Sequence variants of a minibinder against a WecB/TagA/CpsF glycosyl transferase

The target was a glycosyl transferase of the WecB/TagA/CpsF family from Methylophilaceae.

Target sequence: MLNNTTVYIAGYPVRETTQNGLVNSIFSRISASKKSVLFFANTNFIVNCRLLAERFYIDDVVIVNDGLGMDIASILMHGRKFKANLNGTDFMPYFFSESQKKLRVFLLGGSPTAINGAACYLEQKLGHVVVGTCDGYDGIKNASNLVDIINAASTDVVLVALGNAQQEEWILDNYQQINANFFAGVGGLFDFWSGDKPRAPKWLQNIRMEWFYRLCIEPKRLYKRYTLDVLRFLVSCIQYRKQGVK

Starting binder sequence: SEEEERKEKRRDELALELIAAFADLHDVFSGYDFGDDFPEKLRAAFAKMDGLDPEVHFRVLFPDDPEIAAFVAEKTERINDAIDELLELAR

Modelled complex:
């Protein structure tokens, strides 16, 4: 049975569900010609999408919890964890594997290397059709009328990897004009699918040190994200709970 | 209930401990010169470090700065302990 409970995290309406429940909800809406917009909330999402938060309160948008930080937020705010981790890295391949039809997928974002590798992964490993790509650097800068390009490709699904909050804002601004029924902000998924960035060793993941590994790969770029933004995230959770605000 | 109020207070205390630890890490990392070759040193060091004590791991990463290694190891341990207790409170 689908769980449609909303768990409010620092003013964001997060849907508590399972992988199977989320997939069934999305395909049910596709069958009814209703649009679905999926966002994966982690600590970075909570901190960086603040200016967009009011725009997530619409029927088409589903936010799901991605990772340990969201469980910590739920414990701090509500005294309990989410019943499942709906991280995008596991969910997106599962979604595509559950489709009864080949889907026509448009990819937006990432580096040229990452987006091309992700397209290959989608076609060869997941068995769907990539109908176009637009990288998040020169591709998006040079695109004239990207909405028309996507529509001309008879697109079923749009995946956007521009990072928080840019990917969320792009989807919210454009999805109503795009003739596709499923949109997802997927962050670093293209990098993961292409193998473009090294993964942390397994033992680091097991002791919750992947954040430090990622920091050390690009320390000047990432130290604020893995220290200051986590601190801001925790403060936001406490403030929202103490004020009695969702 | 009285037990739920105690748990809520303890969760608040643990949240403040997490905030303080991340603030301390931010201060150290904002001033630290990692050097351009740090990512290569990190990757090579971690290829050989499986199952080791966390402080030993940080000494490999900060070989010229043992005080930084010890500091980061201490803060990481405090963060992990606070997370473990938060997870236990939610059981």

All structures and binding changes described here were computed predictions, not measurements.

The first mutant carried p.Leu87Phe in the binder's fourth helix, where leucine only grazed the target's Leu68, Ile75 and Lys81. It scored level with the starting design, which remained the running best. The ring settled against those residues and target Asp71, but contacts with target Ile72 and Ile217 were lost elsewhere, perhaps offsetting the closer fit.

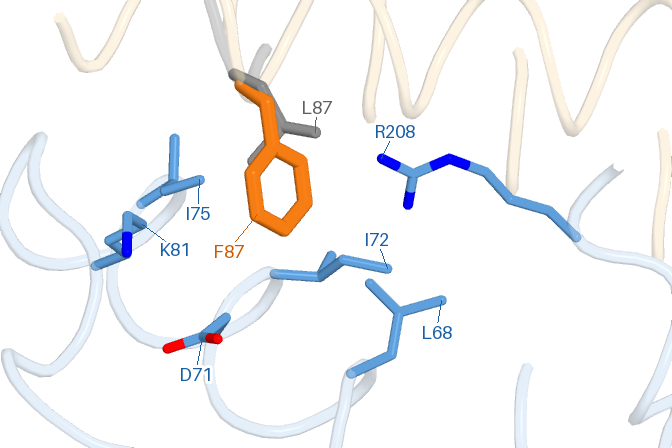
The p.Leu87Phe site, with the old side chain in gray, the new one in orange, and target residues including Leu68, Asp71, Ile75 and Lys81 in blue. Here and below, any dashes link polar atoms that lie close in one sampled model; only those that persist from model to model count as bonds in the text.

The next mutant combined p.Asn80Lys with p.Leu87Phe. Like Leu87, binder Asn80 had made only glancing contact, in its case with target Ile207 and Arg208. The pair was predicted to improve binding and became the running best. Lys80 lay against target Ile207 and Met209, and Phe87 now also reached target Arg208. Since Phe87 alone had changed little, the lysine appeared to make the difference, by itself or together with the ring, possibly because its long hydrocarbon stem covered nonpolar surface.

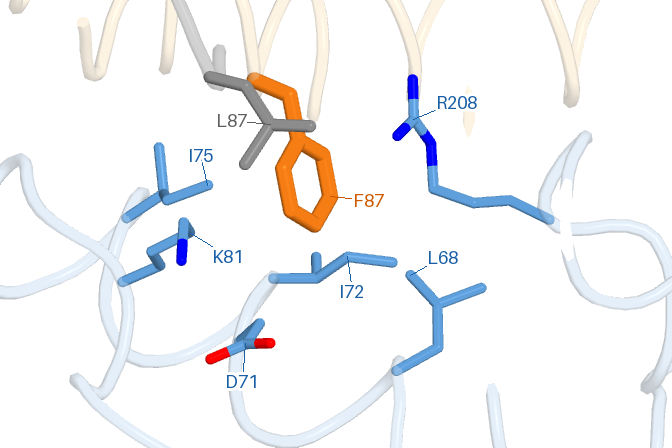
The p.Leu87Phe mutation in the double mutant, with target Leu68, Asp71, Ile75, Lys81 and Arg208.

On the same helix, p.Asp84Leu replaced an aspartate that formed a salt bridge with target Arg208. This mutant ranked worse than the running best and was dropped. Leucine found no steady partner on the target, and binder Lys80 slipped away from target Ile207. The likely cost was the charge pair, which a neutral side chain could not supply.

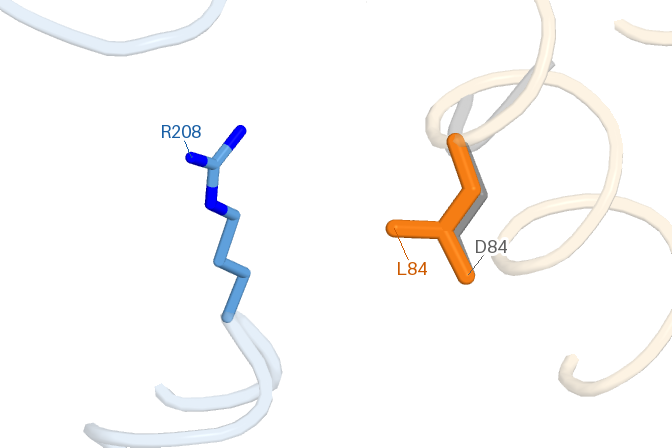
The p.Asp84Leu mutation beside target Arg208.

With p.Lys80His, the binder exchanged the lysine lying against target Ile207 and Met209 for a shorter, ring-shaped side chain. Predicted binding hardly moved, and Lys80 stayed. Histidine retained only the Met209 contact, suggesting that neither a full positive charge nor the reach to Ile207 was essential.

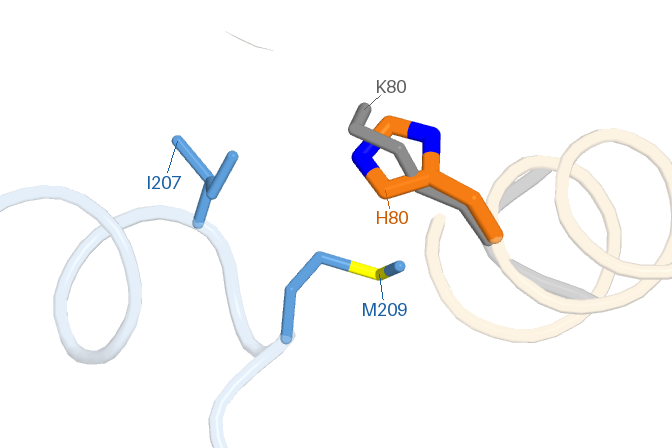
The p.Lys80His mutation with target Ile207 and Met209.

In the binder's second helix, p.Phe38Val removed a ring that rested on target Cys216 and Pro219. The mutant outperformed the running best in silico and took its place. Valine merely brushed Cys216, so the contacts did not explain the gain. One possibility is that the ring had been too bulky for this spot.

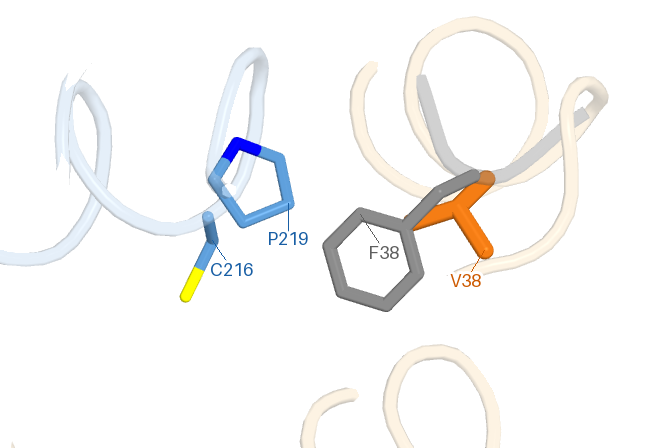
The p.Phe38Val mutation near target Cys216 and Pro219.

The same exchange in the third helix, p.Phe58Val, shortened a residue touching target Phe212. The ranking was essentially unchanged, and Phe58 was retained. Valine still reached Phe212, while binder Leu52 picked up target Ile207 and Met209. A smaller nonpolar group was apparently sufficient here.

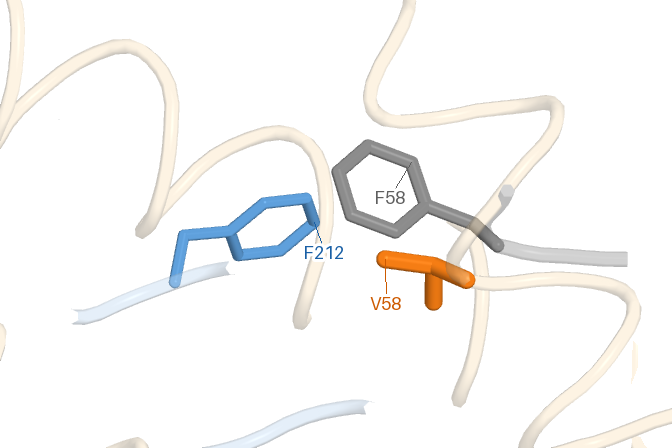
The p.Phe58Val mutation beside target Phe212.

Another mutant paired p.His26Ser in the first helix with p.Arg43Lys in the second. Binder His26 had nestled among target Tyr223, Thr227 and Leu228, hydrogen bonding to the threonine, while binder Arg43 leaned on target Ile217. The pair scored on a par with the running best and was not kept. Serine preserved the hydrogen bond despite losing the surrounding packing, and lysine still met Ile217, which may explain the tolerance.

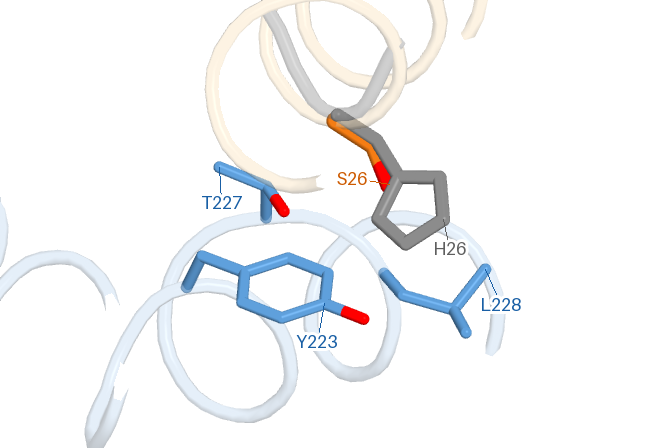
The p.His26Ser mutation with target Tyr223, Thr227 and Leu228.

The mutations p.Glu8Tyr and p.Phe22Trp came together in the first helix. Binder Glu8 had formed a salt bridge with target Arg241, and binder Phe22 had contacted target Trp211, Val230 and Leu231. No clear change in binding was predicted, so neither was carried forward. Tyrosine stayed against Arg241, with a backbone hydrogen bond instead of the salt bridge. Tryptophan kept the old ring's partners, added target Thr227 and hydrogen bonded to the backbone of target Tyr226. Gains and losses may have cancelled, but the pairing left their separate effects unknown.

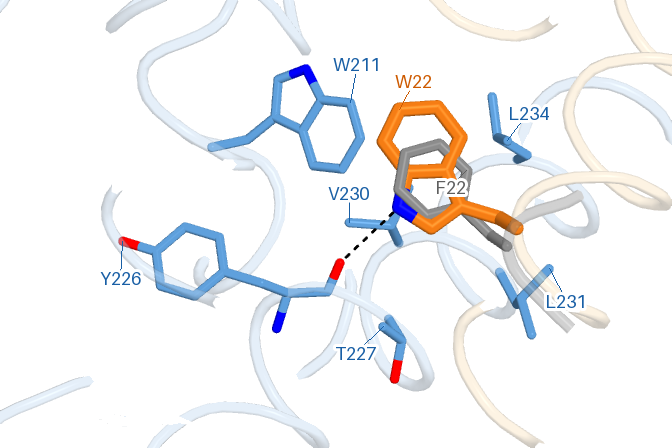
The p.Phe22Trp mutation among target Trp211, Tyr226, Thr227, Val230 and Leu231.

Back in the second helix, p.Leu42Ser put a small polar residue where leucine had touched target Cys216. It was predicted to stabilize the complex and joined the running best. Serine hydrogen bonded to the backbone of Cys216 and lay against target Ile217. Nearby, binder Phe34, Val38 and Phe46 gained contacts with target Lys220, Pro219 and Cys216, respectively, although contacts with target Trp203 were lost. The hydroxyl probably helped by satisfying a backbone group, something leucine's side chain could not do.

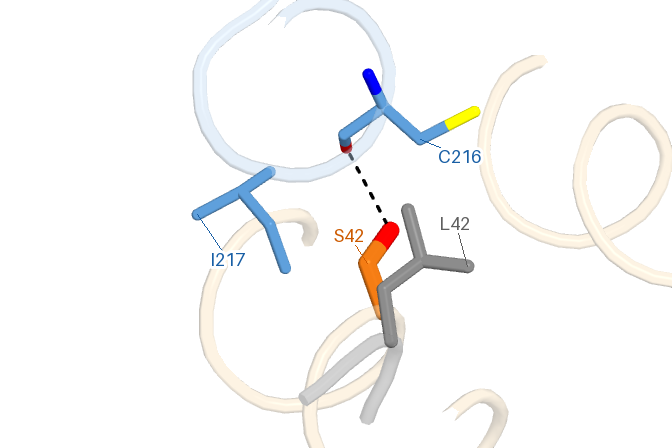
The p.Leu42Ser mutation with target Cys216 and Ile217.

In a binder loop, p.Leu52Phe enlarged a residue seated against target Ile207, Met209 and Phe212. This mutant ranked alongside the running best, and leucine stayed. The ring met the same partners, suggesting that leucine already covered this greasy patch adequately.

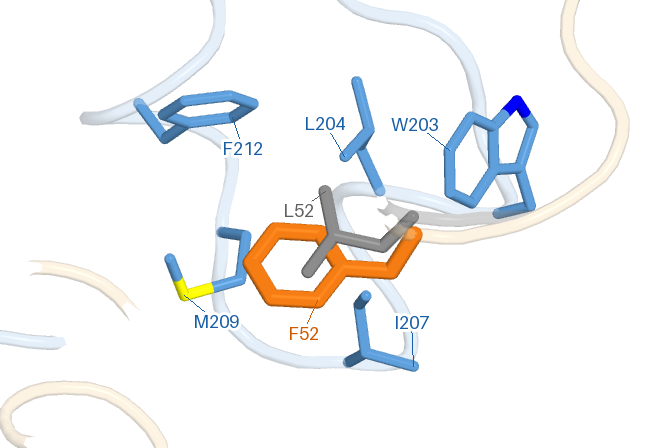
The p.Leu52Phe mutation among target Trp203, Leu204, Ile207, Met209 and Phe212.

Next came p.Ser30Leu with p.Phe87Gln. Binder Ser30, in the first helix, had touched target Tyr223, while Phe87 spanned target Leu68, Asp71, Ile75, Lys81 and Arg208. The combination was predicted to impair binding and was set aside. Leu30 still met Tyr223, but Gln87 traded the ring's broad packing for a hydrogen bond to Arg208. Losing nonpolar cover at position 87 was a plausible cause, although neither mutation was tested alone.

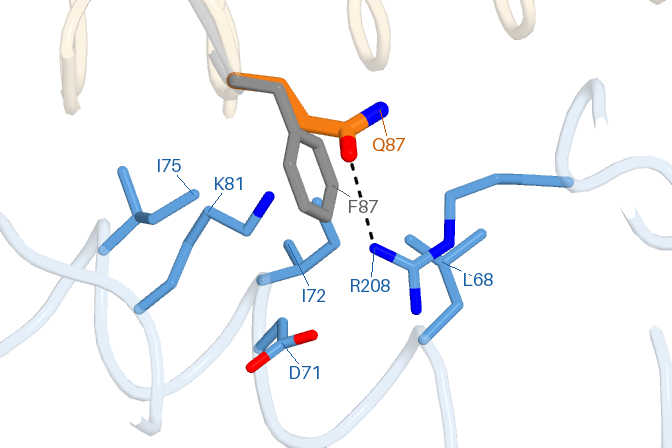
The p.Phe87Gln mutation with target Leu68, Asp71, Ile75, Lys81 and Arg208.

The mutation p.Phe22Tyr added a hydroxyl to the binder ring resting on target Trp211 and Val230. It made no appreciable difference in silico and was not adopted. Tyrosine held the same contacts, consistent with the aromatic ring, common to every residue tried here, doing the work.

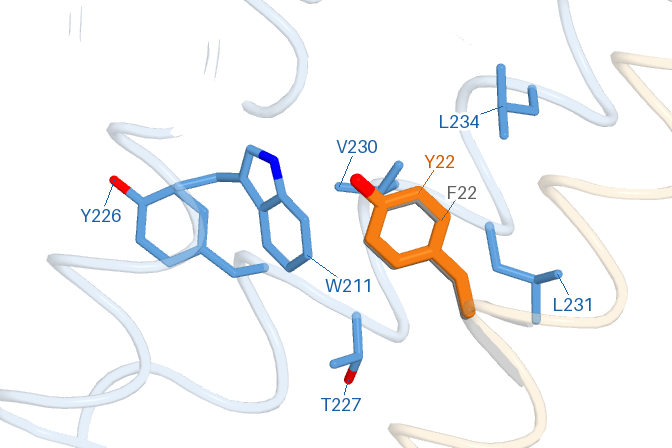
The p.Phe22Tyr mutation with target residues including Trp211 and Val230.

In the third helix, p.His57Met replaced a histidine adjoining target Phe212. The mutant scored about the same as the running best, which kept His57. Methionine reached both Phe212 and target Cys216, but binder Phe58 lost its own hold on Cys216, so the packing may simply have been redistributed.

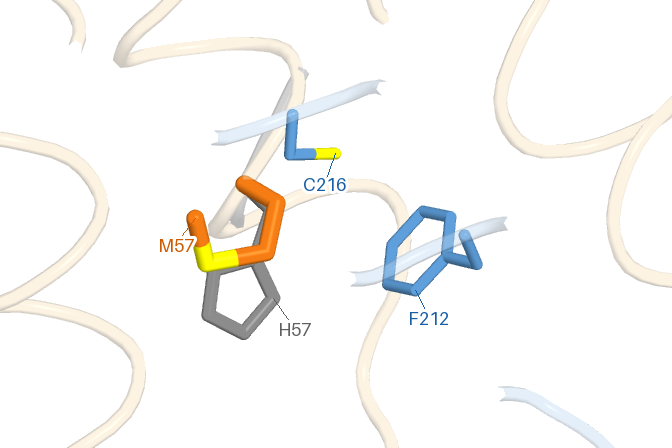
The p.His57Met mutation near target Phe212 and Cys216.

With p.Ser42Gln, a longer polar residue replaced the serine that bonded to the backbone of target Cys216 and touched target Ile217. Predicted binding held steady, and serine remained. Glutamine made a hydrogen bond to the same backbone and lay against both residues, while binder Phe58 and Leu61 lost contact with Cys216. This supported the idea that hydrogen bonding mattered more than size at position 42.

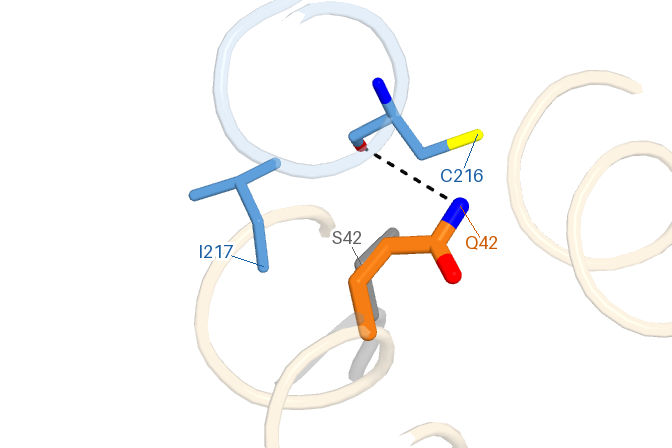
The p.Ser42Gln mutation with target Cys216 and Ile217.

The loop mutation p.Gly51Ala added a methyl group where the binder only skimmed target Trp203. It ranked neither better nor worse, so glycine stayed. Alanine's contact with Trp203 was just as faint, as might be expected at the fringe of an interface.

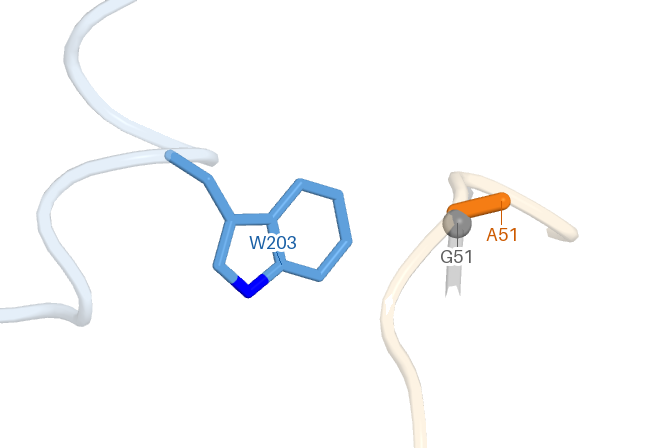
The p.Gly51Ala mutation near target Trp203.

In the second helix, p.Phe46Val shrank a side chain surrounded by target Leu204, Phe212, Tyr213, Cys216 and Ile217. The mutant scored below the running best and was discarded. Valine reached only Tyr213, and was probably too short to fill the broad hydrophobic site that the ring had occupied.

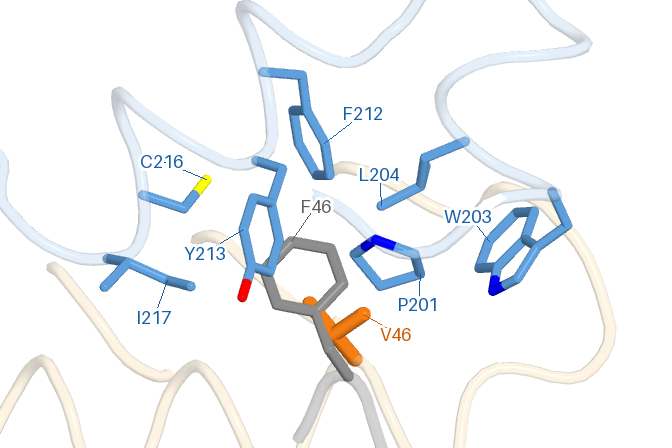
The p.Phe46Val mutation among target residues including Leu204, Phe212, Tyr213, Cys216 and Ile217.

A first-helix mutant joined p.Ile19Tyr to p.Ser30Met. Binder Ile19 had contacted target Leu234 and Val235, and Ser30 sat against target Tyr223. The pair performed much like the running best in silico and was not retained. Tyr19 met target Leu231 and Val235, while Met30 stayed on Tyr223. Position 30 thus seemed able to accept a larger residue, hinting, without proof, that Gln87 had been the problem in the earlier pairing with Leu30.

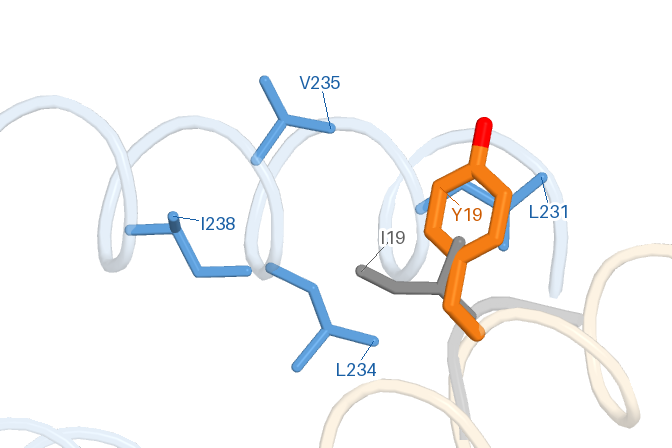
The p.Ile19Tyr mutation with target Leu231, Leu234, Val235 and Ile238.

In the fourth helix, p.Ile79Val trimmed a carbon from a residue touching target Trp211. The prediction was much the same, and Ile79 was kept. Valine still met Trp211, so the extra carbon appeared dispensable. Elsewhere, the salt bridge from binder Glu8 to target Arg241 disappeared without evident cost.

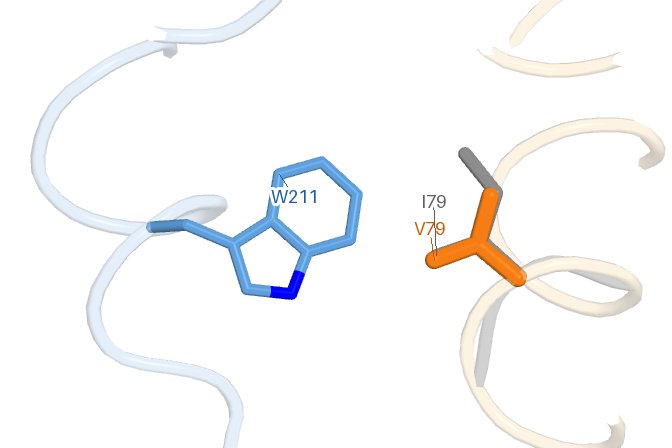
The p.Ile79Val mutation beside target Trp211.

The best design overall carried p.Phe38Val, p.Leu42Ser, p.Asn80Lys and p.Leu87Phe. It ranked far better than the starting design, and its interface was predicted with confidence.

Final binder sequence: SEEEERKEKRRDELALELIAAFADLHDVFSGYDFGDDVPEKSRAAFAKMDGLDPEVHFRVLFPDDPEIAAFVAEKTERIKDAIDELFELAR

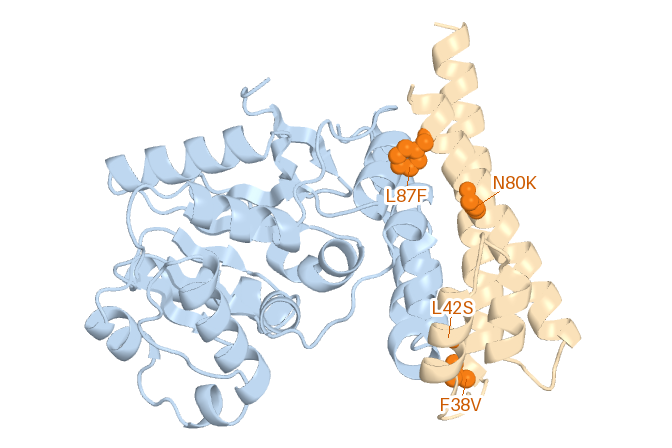
The whole final complex, with the target in pale blue, the binder in pale orange and the side chains that differ from the start as orange spheres.

Taken together, the predictions favored a binder that covered the target's largely hydrophobic helices and added a few well-placed polar bonds. Around target Phe212 to Pro219, they preferred a large aromatic ring at binder position 46, valine over phenylalanine at 38, and serine or glutamine at 42 to hydrogen bond with the backbone of target Cys216. On the binder's fourth helix, they favored aspartate at 84 opposite target Arg208, and lysine or histidine at 80 against target Met209, accompanied by a nonpolar ring at 87 near target Leu68 and Ile75.

Supporting contacts were more forgiving in the models. Binder position 22 accepted different aromatic rings beside target Trp211, and positions 52, 58 and 79 accepted nonpolar residues of different sizes, so extra bulk alone offered little. The changes to avoid, by these predictions, were shrinking binder Phe46, replacing the charge of binder Asp84 with a nonpolar group and, less certainly, putting a polar side chain at binder position 87.